# Shaping a nanobody against an antirestriction protein

The starting design is a nanobody that sits against a largely helical surface of its target, an antirestriction protein from Alcaligenaceae.

Target sequence: MIHDLQIHVTEITDEQRFCFTSKLFGERAFLEGEIAVYQWMRQLCTTYNGGYWRFFSLSNGGYFMQPDVDDTLHLVWPLNWSDEVVSAQAAGIVATMFGLSQAMATFSDEVMIENYHKLREFLGQHPESRAMFRLID

Starting nanobody: EVQLVESGGGLVQAGGSLRLSCAASGSTVKSFLMRWYRQAPGKQRELVASITNIGFIYYVDSVKGRFTISRDNAENTLYLQMNSLKPEDTAVYYCWDLRLGSGISRYWGQGTQVTVSS

Predicted complex (target, then binder):
Amino acid sequence: MIHDLQIHVTEITDEQRFCFTSKLFGERAFLEGEIAVYQWMRQLCTTYNGGYWRFFSLSNGGYFMQPDVDDTLHLVWPLNWSDEVVSAQAAGIVATMFGLSQAMATFSDEVMIENYHKLREFLGQHPESRAMFRLID
Amino acid sequence: EVQLVESGGGLVQAGGSLRLSCAASGSTVKSFLMRWYRQAPGKQRELVASITNIGFIYYVDSVKGRFTISRDNAENTLYLQMNSLKPEDTAVYYCWDLRLGSGISRYWGQGTQVTVSS
Repeated sequence: MIHDLQIHVTEITDEQRFCFTSKLFGERAFLEGEIAVYQWMRQLCTTYNGGYWRFFSLSNGGYFMQPDVDDTLHLVWPLNWSDEVVSAQAAGIVATMFGLSQAMATFSDEVMIENYHKLREFLGQHPESRAMFRLID
Repeated sequence: EVQLVESGGGLVQAGGSLRLSCAASGSTVKSFLMRWYRQAPGKQRELVASITNIGFIYYVDSVKGRFTISRDNAENTLYLQMNSLKPEDTAVYYCWDLRLGSGISRYWGQGTQVTVSS
């Protein structure tokens, strides 16, 4: 039965948040990875000025984080000529993938390769997939 | 299947320069992450430099400021410009390629010898 091919999103709350970054980036890279996500959010979105971030797990085993904002965000990445208006979730996923990509340049940990791939699978079903792929490709 | 072929190695005097190339063939799936590794005789293979498909770059400390990694925008070729070469850079240099399609695929080149004489 192929009843449920959808990747489902579950928010991580309470004490489970403490382990999130090590699950996303691995034991070696979690500090650098989290910092990279926030730094890239600032680079991609000039109106971003910090705030609370929500953490999520995916039913395929992936993870992402997103800013806790209710408005759309304007993301610009000049190196691939992208300029997109997206939801906070899409923006967070893109920033997470930028953080993973940067950390993977430095660290060889398998966990980040797997997490990037799983998150890319989720992008494939996302309503904003075209905008998100333009930003990360 | 993807085949990686390195070229540009050789013998050079200390202070000299070499440009390594790595040509990929066999698949239309674009590379996500490419790296240069090197292995000196009797030592473990070590990471030298990395570049992602969107331009994130890493260098090991011993080569920073001397080596420049780059890739063709069409992703046909990976390069390593090596300047101010030192005898300790003597090694076999390997290209490594990670591709993300329906699954995760990793490829190694055969290697190219770099020898730096003092």

Every structure and effect on binding here comes from computation, not measurement. Numbering is sequential along each chain, with no antibody scheme applied.

In the binder's CDR1, F32 rests on target M104 and Y116, while R35 hydrogen-bonds to target S108 and the backbone of M104 and F107. In CDR2, S50, T52, I54, F56 and Y58 cover a patch formed by target W40, F98, S101, Q102, A105 and T106. In CDR3, L98, L100 and I104 lie along the target helix bearing I113, Y116 and H117, and R106 forms a salt bridge with target E110.

Each design makes substitutions in the incumbent, the best binder so far, and is compared with it.

## The flank of CDR3 and the CDR2 loop

Design 1. Would R to S at position 106 make the binder better?

Prediction: Probably not; it looks far worse. The arginine pairs with target E110, and with serine the binder has no reliable pose. Serine is short and uncharged, so losing the salt bridge is the likely cause. The starting design stays the incumbent.

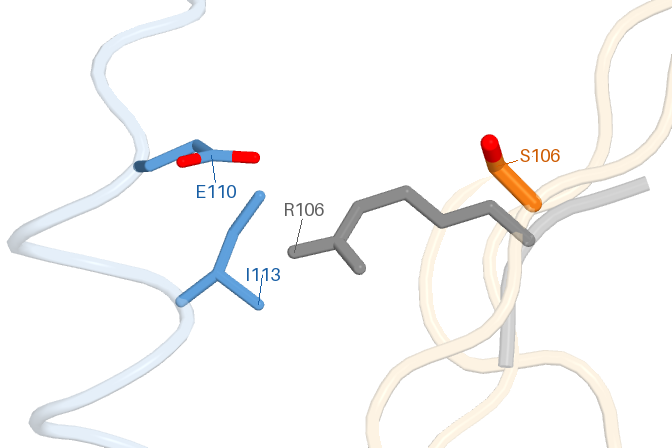
R to S at position 106 beside target E110 and I113, with the old side chain gray, the new one orange and target residues blue. Here and below, any dashes link polar atoms that lie close in one sampled model; only those that persist from model to model count as bonds in the text.

Design 2. What's the verdict on N to V at position 53, I to L at 54 and F to L at 56?

Prediction: Unfavourable, with much weaker binding expected. In the incumbent, N53 grazes target I136 and D137, I54 rests on target F98, and F56 covers target W40, S101 and Q102. The variant cannot be placed with confidence, and no single substitution can be blamed. All are discarded.

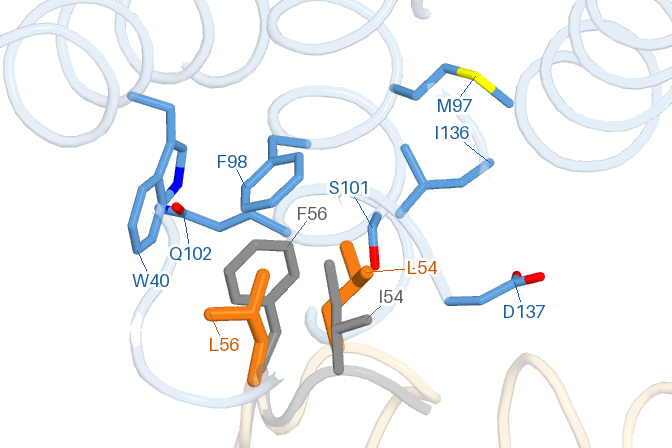
I to L at position 54 and F to L at 56, laid onto the earlier pose near target W40, F98, S101 and Q102.

Design 3. What verdict would you give N to S at position 53 for binding the target?

Prediction: Unfavourable; modelled binding goes down. Asparagine only brushes target I136 and D137, but serine keeps no stable contact at all. The longer amide may be needed to reach the end of the target chain, and N53 stays.

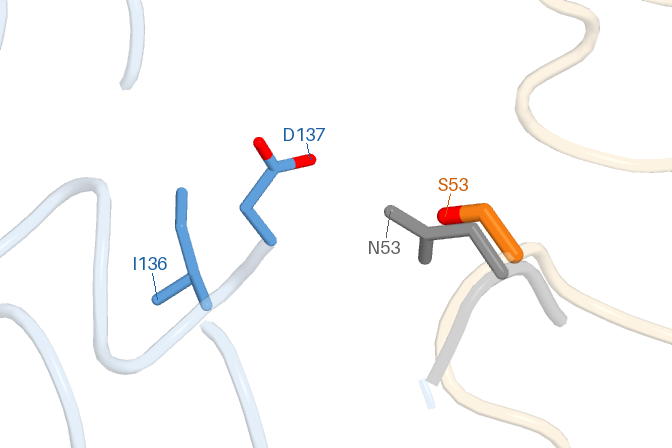
N to S at position 53, with target I136 and D137.

Design 4. Does F to L at position 56, on its own, leave binding unchanged?

Prediction: Yes, modelled binding is about the same. Leucine still meets target W40 and Q102, though it loses target S101, as does the hydrogen bond from the binder's T52. A smaller hydrophobic group seems adequate here, which suggests that design 2 suffers from its other substitutions or their combination. With no gain, the incumbent keeps F56.

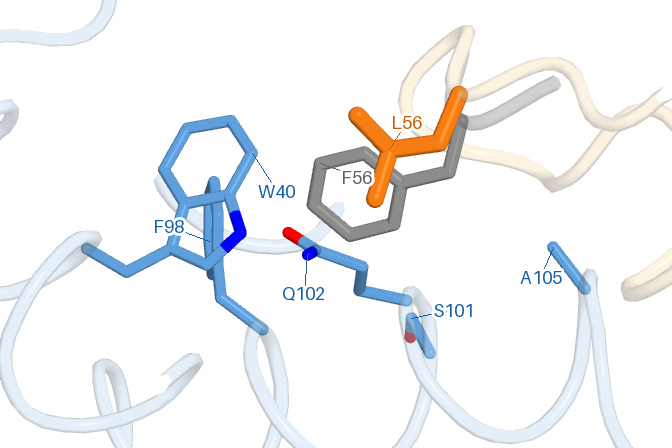
F to L at position 56 among target W40, F98, S101, Q102 and A105.

Design 5. Does the variant with I to G at position 57 and S to R at 102 lose affinity for the target?

Prediction: Yes, a large loss is expected. No convincing pose emerges, although I57 has no lasting target contact and S102 only skims target H117. The contacts do not explain this. Glycine might loosen CDR2, or arginine might disturb CDR3; neither is kept.

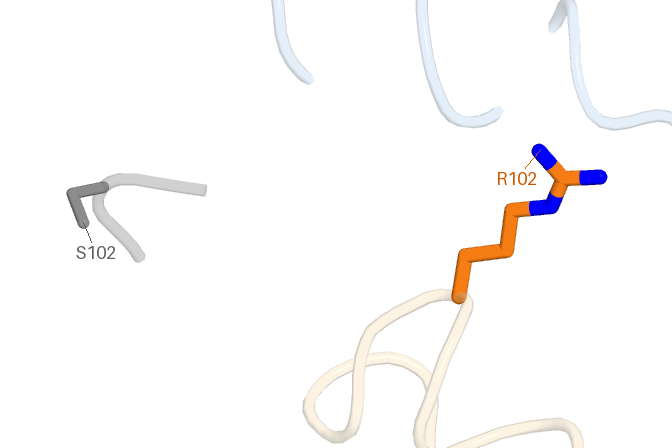
S to R at position 102, laid onto the earlier pose, with no target residue near enough to draw.

## CDR3 and CDR2 along the target helices

Design 6. Would L to V at position 100 make the binder better?

Prediction: Probably, yes. Valine lies against target Y116 and H117, just as leucine does. The backbone of the binder's S102 gains a hydrogen bond to target H117, while T52 loses its bond to target S101. The change in shape may let CDR3 settle differently against the helix. This design becomes the incumbent.

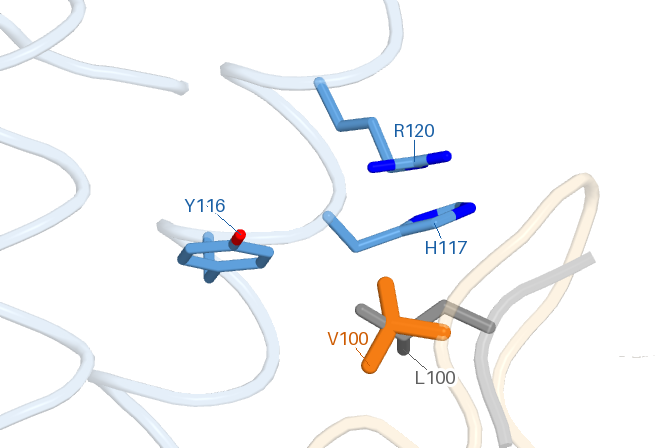
L to V at position 100, facing target Y116, H117 and R120.

Design 7. What's the verdict on T to V at position 52, Y to N at 58 and S to G at 102?

Prediction: Favourable: modelled binding improves. Position 52 shifts its contact from target A105 to S101, and N58 covers target A105 and T106 as the tyrosine does. The backbone of the binder's I54 gains a hydrogen bond to target W77.

There are losses too. G102 gives up the bond to target H117, and V100 stops resting on that histidine. The binder's R35 and N53 lose hydrogen bonds to target S108 and S101, respectively. A better-seated CDR2 may outweigh these, but the credit cannot be divided. All three substitutions enter the incumbent.

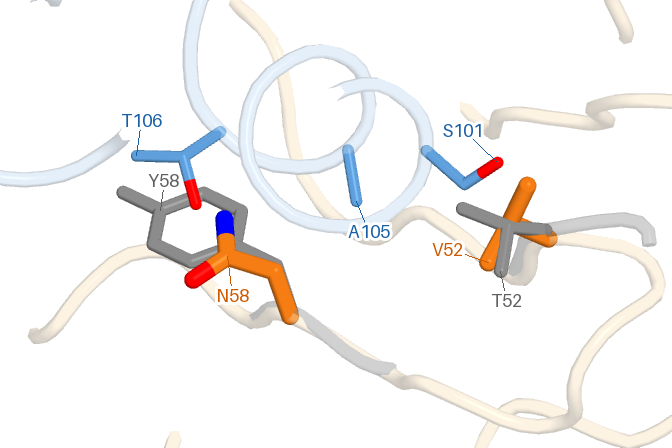
Y to N at position 58 and T to V at 52, with target S101, A105 and T106.

Design 8. What verdict would you give R to Y at position 106 for binding the target?

Prediction: Unfavourable; modelled binding falls sharply. The salt bridge to target E110 disappears, and tyrosine makes only glancing contact with E110 and I113. In CDR2, V52 picks up target A105, while F56 trades it for target W40 and S101. Since both small serine and bulky tyrosine do badly, the positive charge is probably what matters. R106 stays.

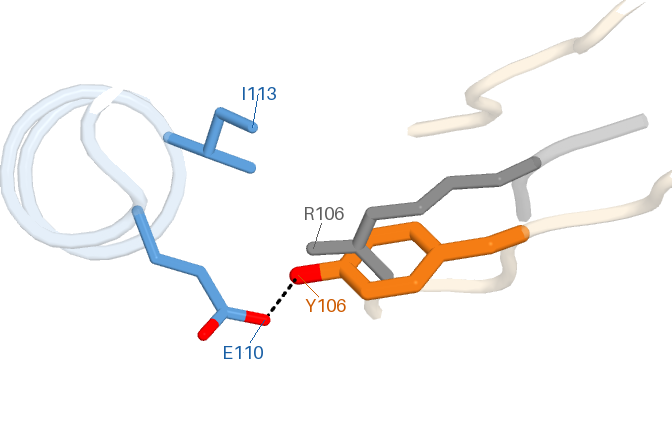
R to Y at position 106, with target E110 and I113.

## CDR1 and the patch around target A105

Design 9. Does pairing R to L at position 35 with F to L at 56 leave binding unchanged?

Prediction: No, modelled binding drops steeply. The variant has no dependable pose. In the incumbent, R35 hydrogen-bonds to the backbone of target M104 and F107, which a leucine side chain cannot do, and F56 rests on target Q102 and A105. Leucine at 56 is neutral in design 4, so position 35 is the likelier culprit, although the background has since changed. Neither substitution is kept.

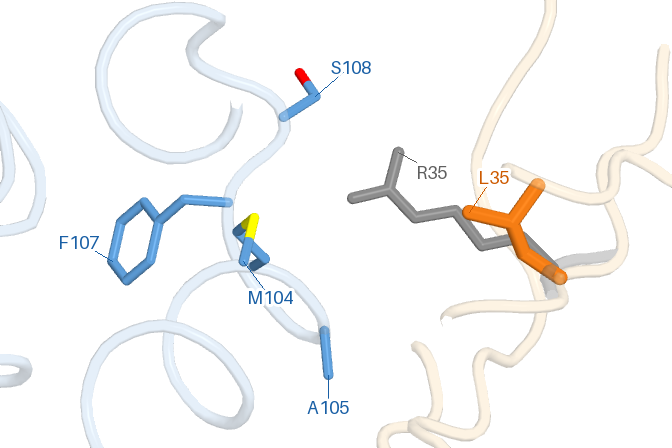
R to L at position 35, laid onto the earlier pose beside target M104, A105, F107 and S108.

Design 10. Does N to S at position 53 cost the present incumbent affinity for the target?

Prediction: Yes, modelled affinity is lost. N53 now hydrogen-bonds to the backbone of target I136, which serine hardly reaches. The binder's V52 gains contact with target A105, apparently without making up the difference. As in design 3, the amide's reach seems useful, and N53 stays.

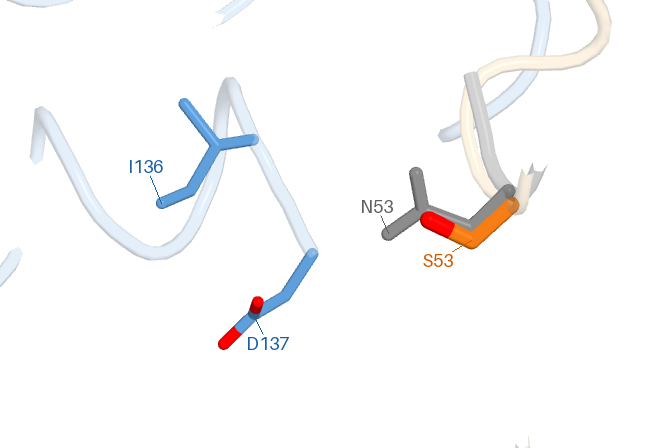
N to S at position 53, next to target I136 and D137.

Design 11. Would L to N at position 33, N to Y at 58 and G to S at 103 make the binder better?

Prediction: Probably not; it looks much worse. The binder's placement becomes uncertain. In the incumbent, L33 leans on target M104, N58 covers target A105 and T106, and G103 brushes target H117. A polar amide beside methionine is a plausible cause, especially as earlier incumbents accommodate Y58, but it is not isolated. The incumbent stands.

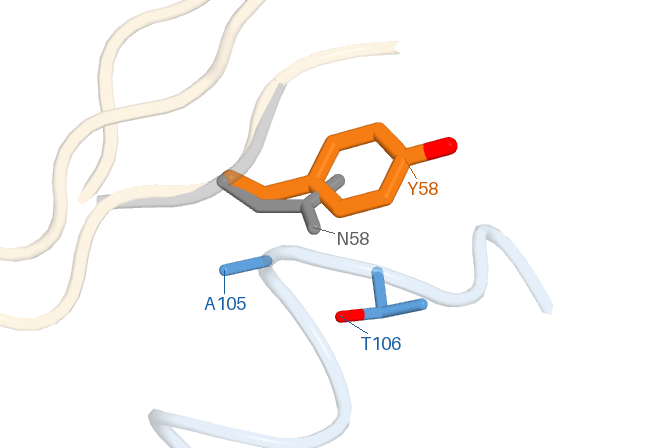
N to Y at position 58, laid onto the earlier pose by target A105 and T106.

Design 12. What's the verdict on V to L at position 52 and N to F at 58?

Prediction: Unfavourable, with far weaker binding expected. L52 touches target A105 as well as S101, and F58 keeps the contacts with target A105 and T106. However, the binder's I54 loses both its backbone bond to target W77 and its contact with target S101. Together, the larger side chains may push CDR2 out of place. Both are dropped.

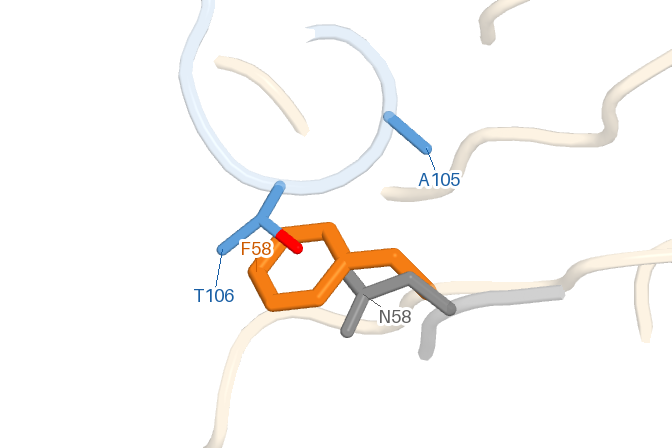
N to F at position 58, over target A105 and T106.

Design 13. What verdict would you give N to Y at position 58 with R to Y at 106 for binding the target?

Prediction: Unfavourable; modelled binding goes down. Y58 keeps target A105 and T106, while Y106 exchanges the salt bridge to target E110 for contact with I113. The binder's V100 gains contact with target H117 and a backbone hydrogen bond to target R120. The missing charge probably accounts for the decline. It is milder than in design 8, so Y58 need not be harmful in itself. The incumbent is retained.

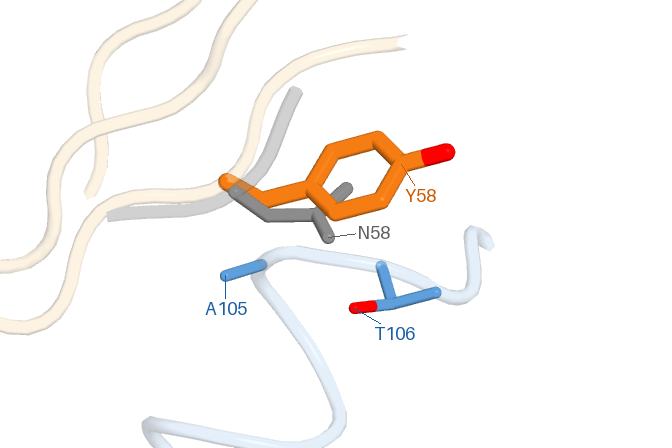
N to Y at position 58, with target A105 and T106.

## Around target I113 and M104

Design 14. Does V to Y at position 100 with G to L at 103 leave binding unchanged?

Prediction: No, modelled binding goes up. Where valine rests only on target Y116, tyrosine spans Y116, H117 and R120 and hydrogen-bonds to the backbone of target I113. L103, like the glycine, scarcely meets target H117. Nearby, the binder's W96 gains contact with target I113, I104 reaches target E114, and R106 adds a salt bridge to E114.

A broad ring with a polar tip seems to suit this site, though tyrosine is not tested alone. Both substitutions enter the incumbent.

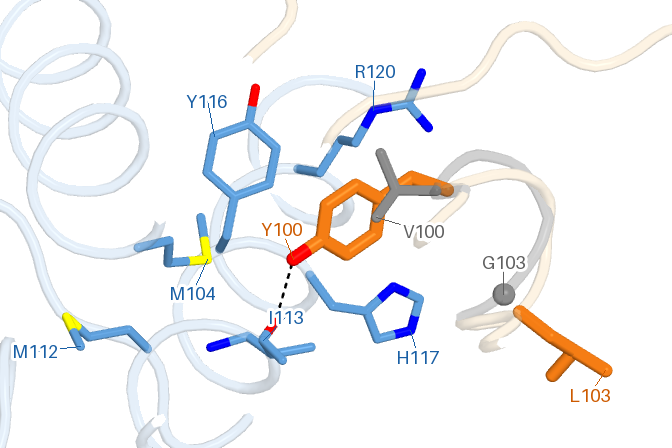
V to Y at position 100 and G to L at 103, with target I113, Y116, H117 and R120.

Design 15. Does the variant with F to Y at position 56, N to Y at 58 and W to Y at 96 lose affinity for the target?

Prediction: Yes, modelled affinity is lost. Y56 keeps target Q102 and A105, and Y58 keeps target A105 and T106. The binder's L47, V52 and N53 even gain contacts with target T106, A105 and S101, respectively. But Y96 lacks the tryptophan's contact with target I113, and R106 loses its bridge to target E114. The smaller ring at 96 may be responsible, though the effects cannot be separated. None is carried forward.

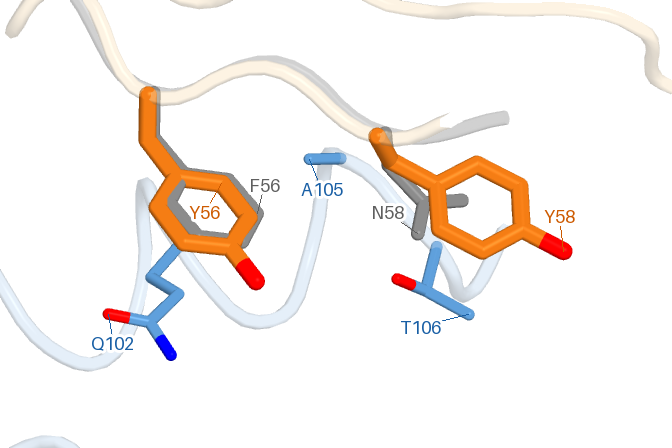
F to Y at position 56 and N to Y at 58, with target Q102, A105 and T106.

Design 16. Would L to K at position 33 make the binder better?

Prediction: Probably not; it looks far worse. Leucine rests on target M104, and with lysine no trustworthy pose is found. Burying a charge against methionine is probably costly. Together with design 11, this suggests that position 33 needs a hydrophobic side chain. L33 stays.

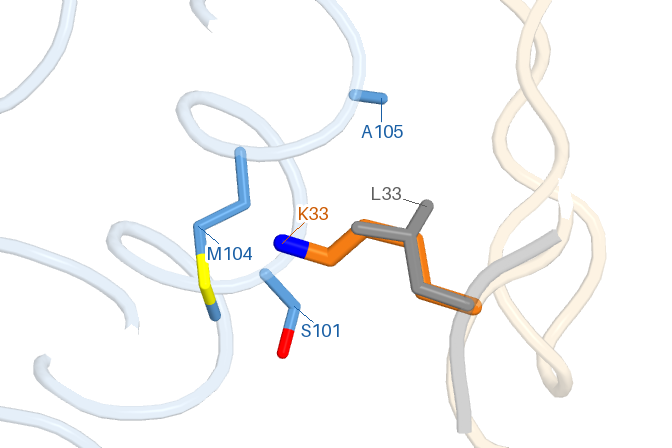
L to K at position 33, laid onto the earlier pose near target S101, M104 and A105.

## What the target favours

Design 14 is the best overall, with a confidently modelled interface and predicted binding far better than the start. It differs by T to V at position 52, Y to N at 58, L to Y at 100, S to G at 102 and G to L at 103.

Final nanobody: EVQLVESGGGLVQAGGSLRLSCAASGSTVKSFLMRWYRQAPGKQRELVASIVNIGFINYVDSVKGRFTISRDNAENTLYLQMNSLKPEDTAVYYCWDLRYGGLISRYWGQGTQVTVSS

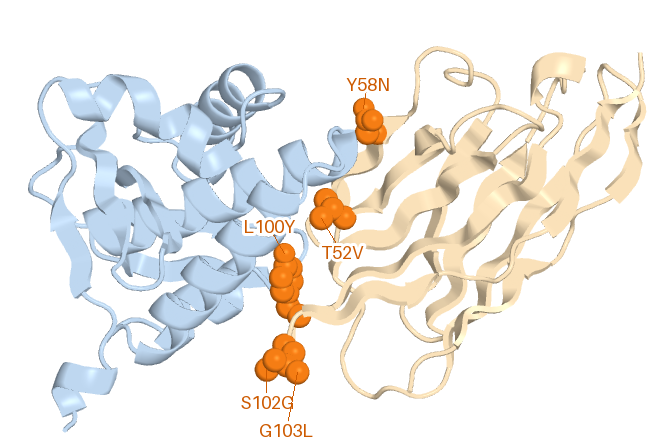
The final complex, with the target pale blue, the binder pale orange and side chains that differ from the start as orange spheres.

The predictions favour hydrophobic cover for the target's helices, flanked by arginines. In CDR1, F32 and L33 cover target M104, and R35 bonds to the target backbone at M104 and F107. In CDR3, W96, L98 and I104 gather around target I113, Y100 spreads over target Y116, H117 and R120, and R106 pairs with target E110 and E114.

In CDR2, they favour compact S50, V52 and N58 around target S101, A105 and T106, with N53 reaching the backbone of target I136. Hydrophobic I54 sits by target W40 and F98, and F56 by target Q102 and A105, with leucine tolerated at 56 in the starting design.

Single substitutions argue against removing the charge at binder position 106, shortening N53 to serine or placing lysine at 33. Less directly, combined substitutions warn against replacing R35 or W96, or enlarging positions 52 and 58 together.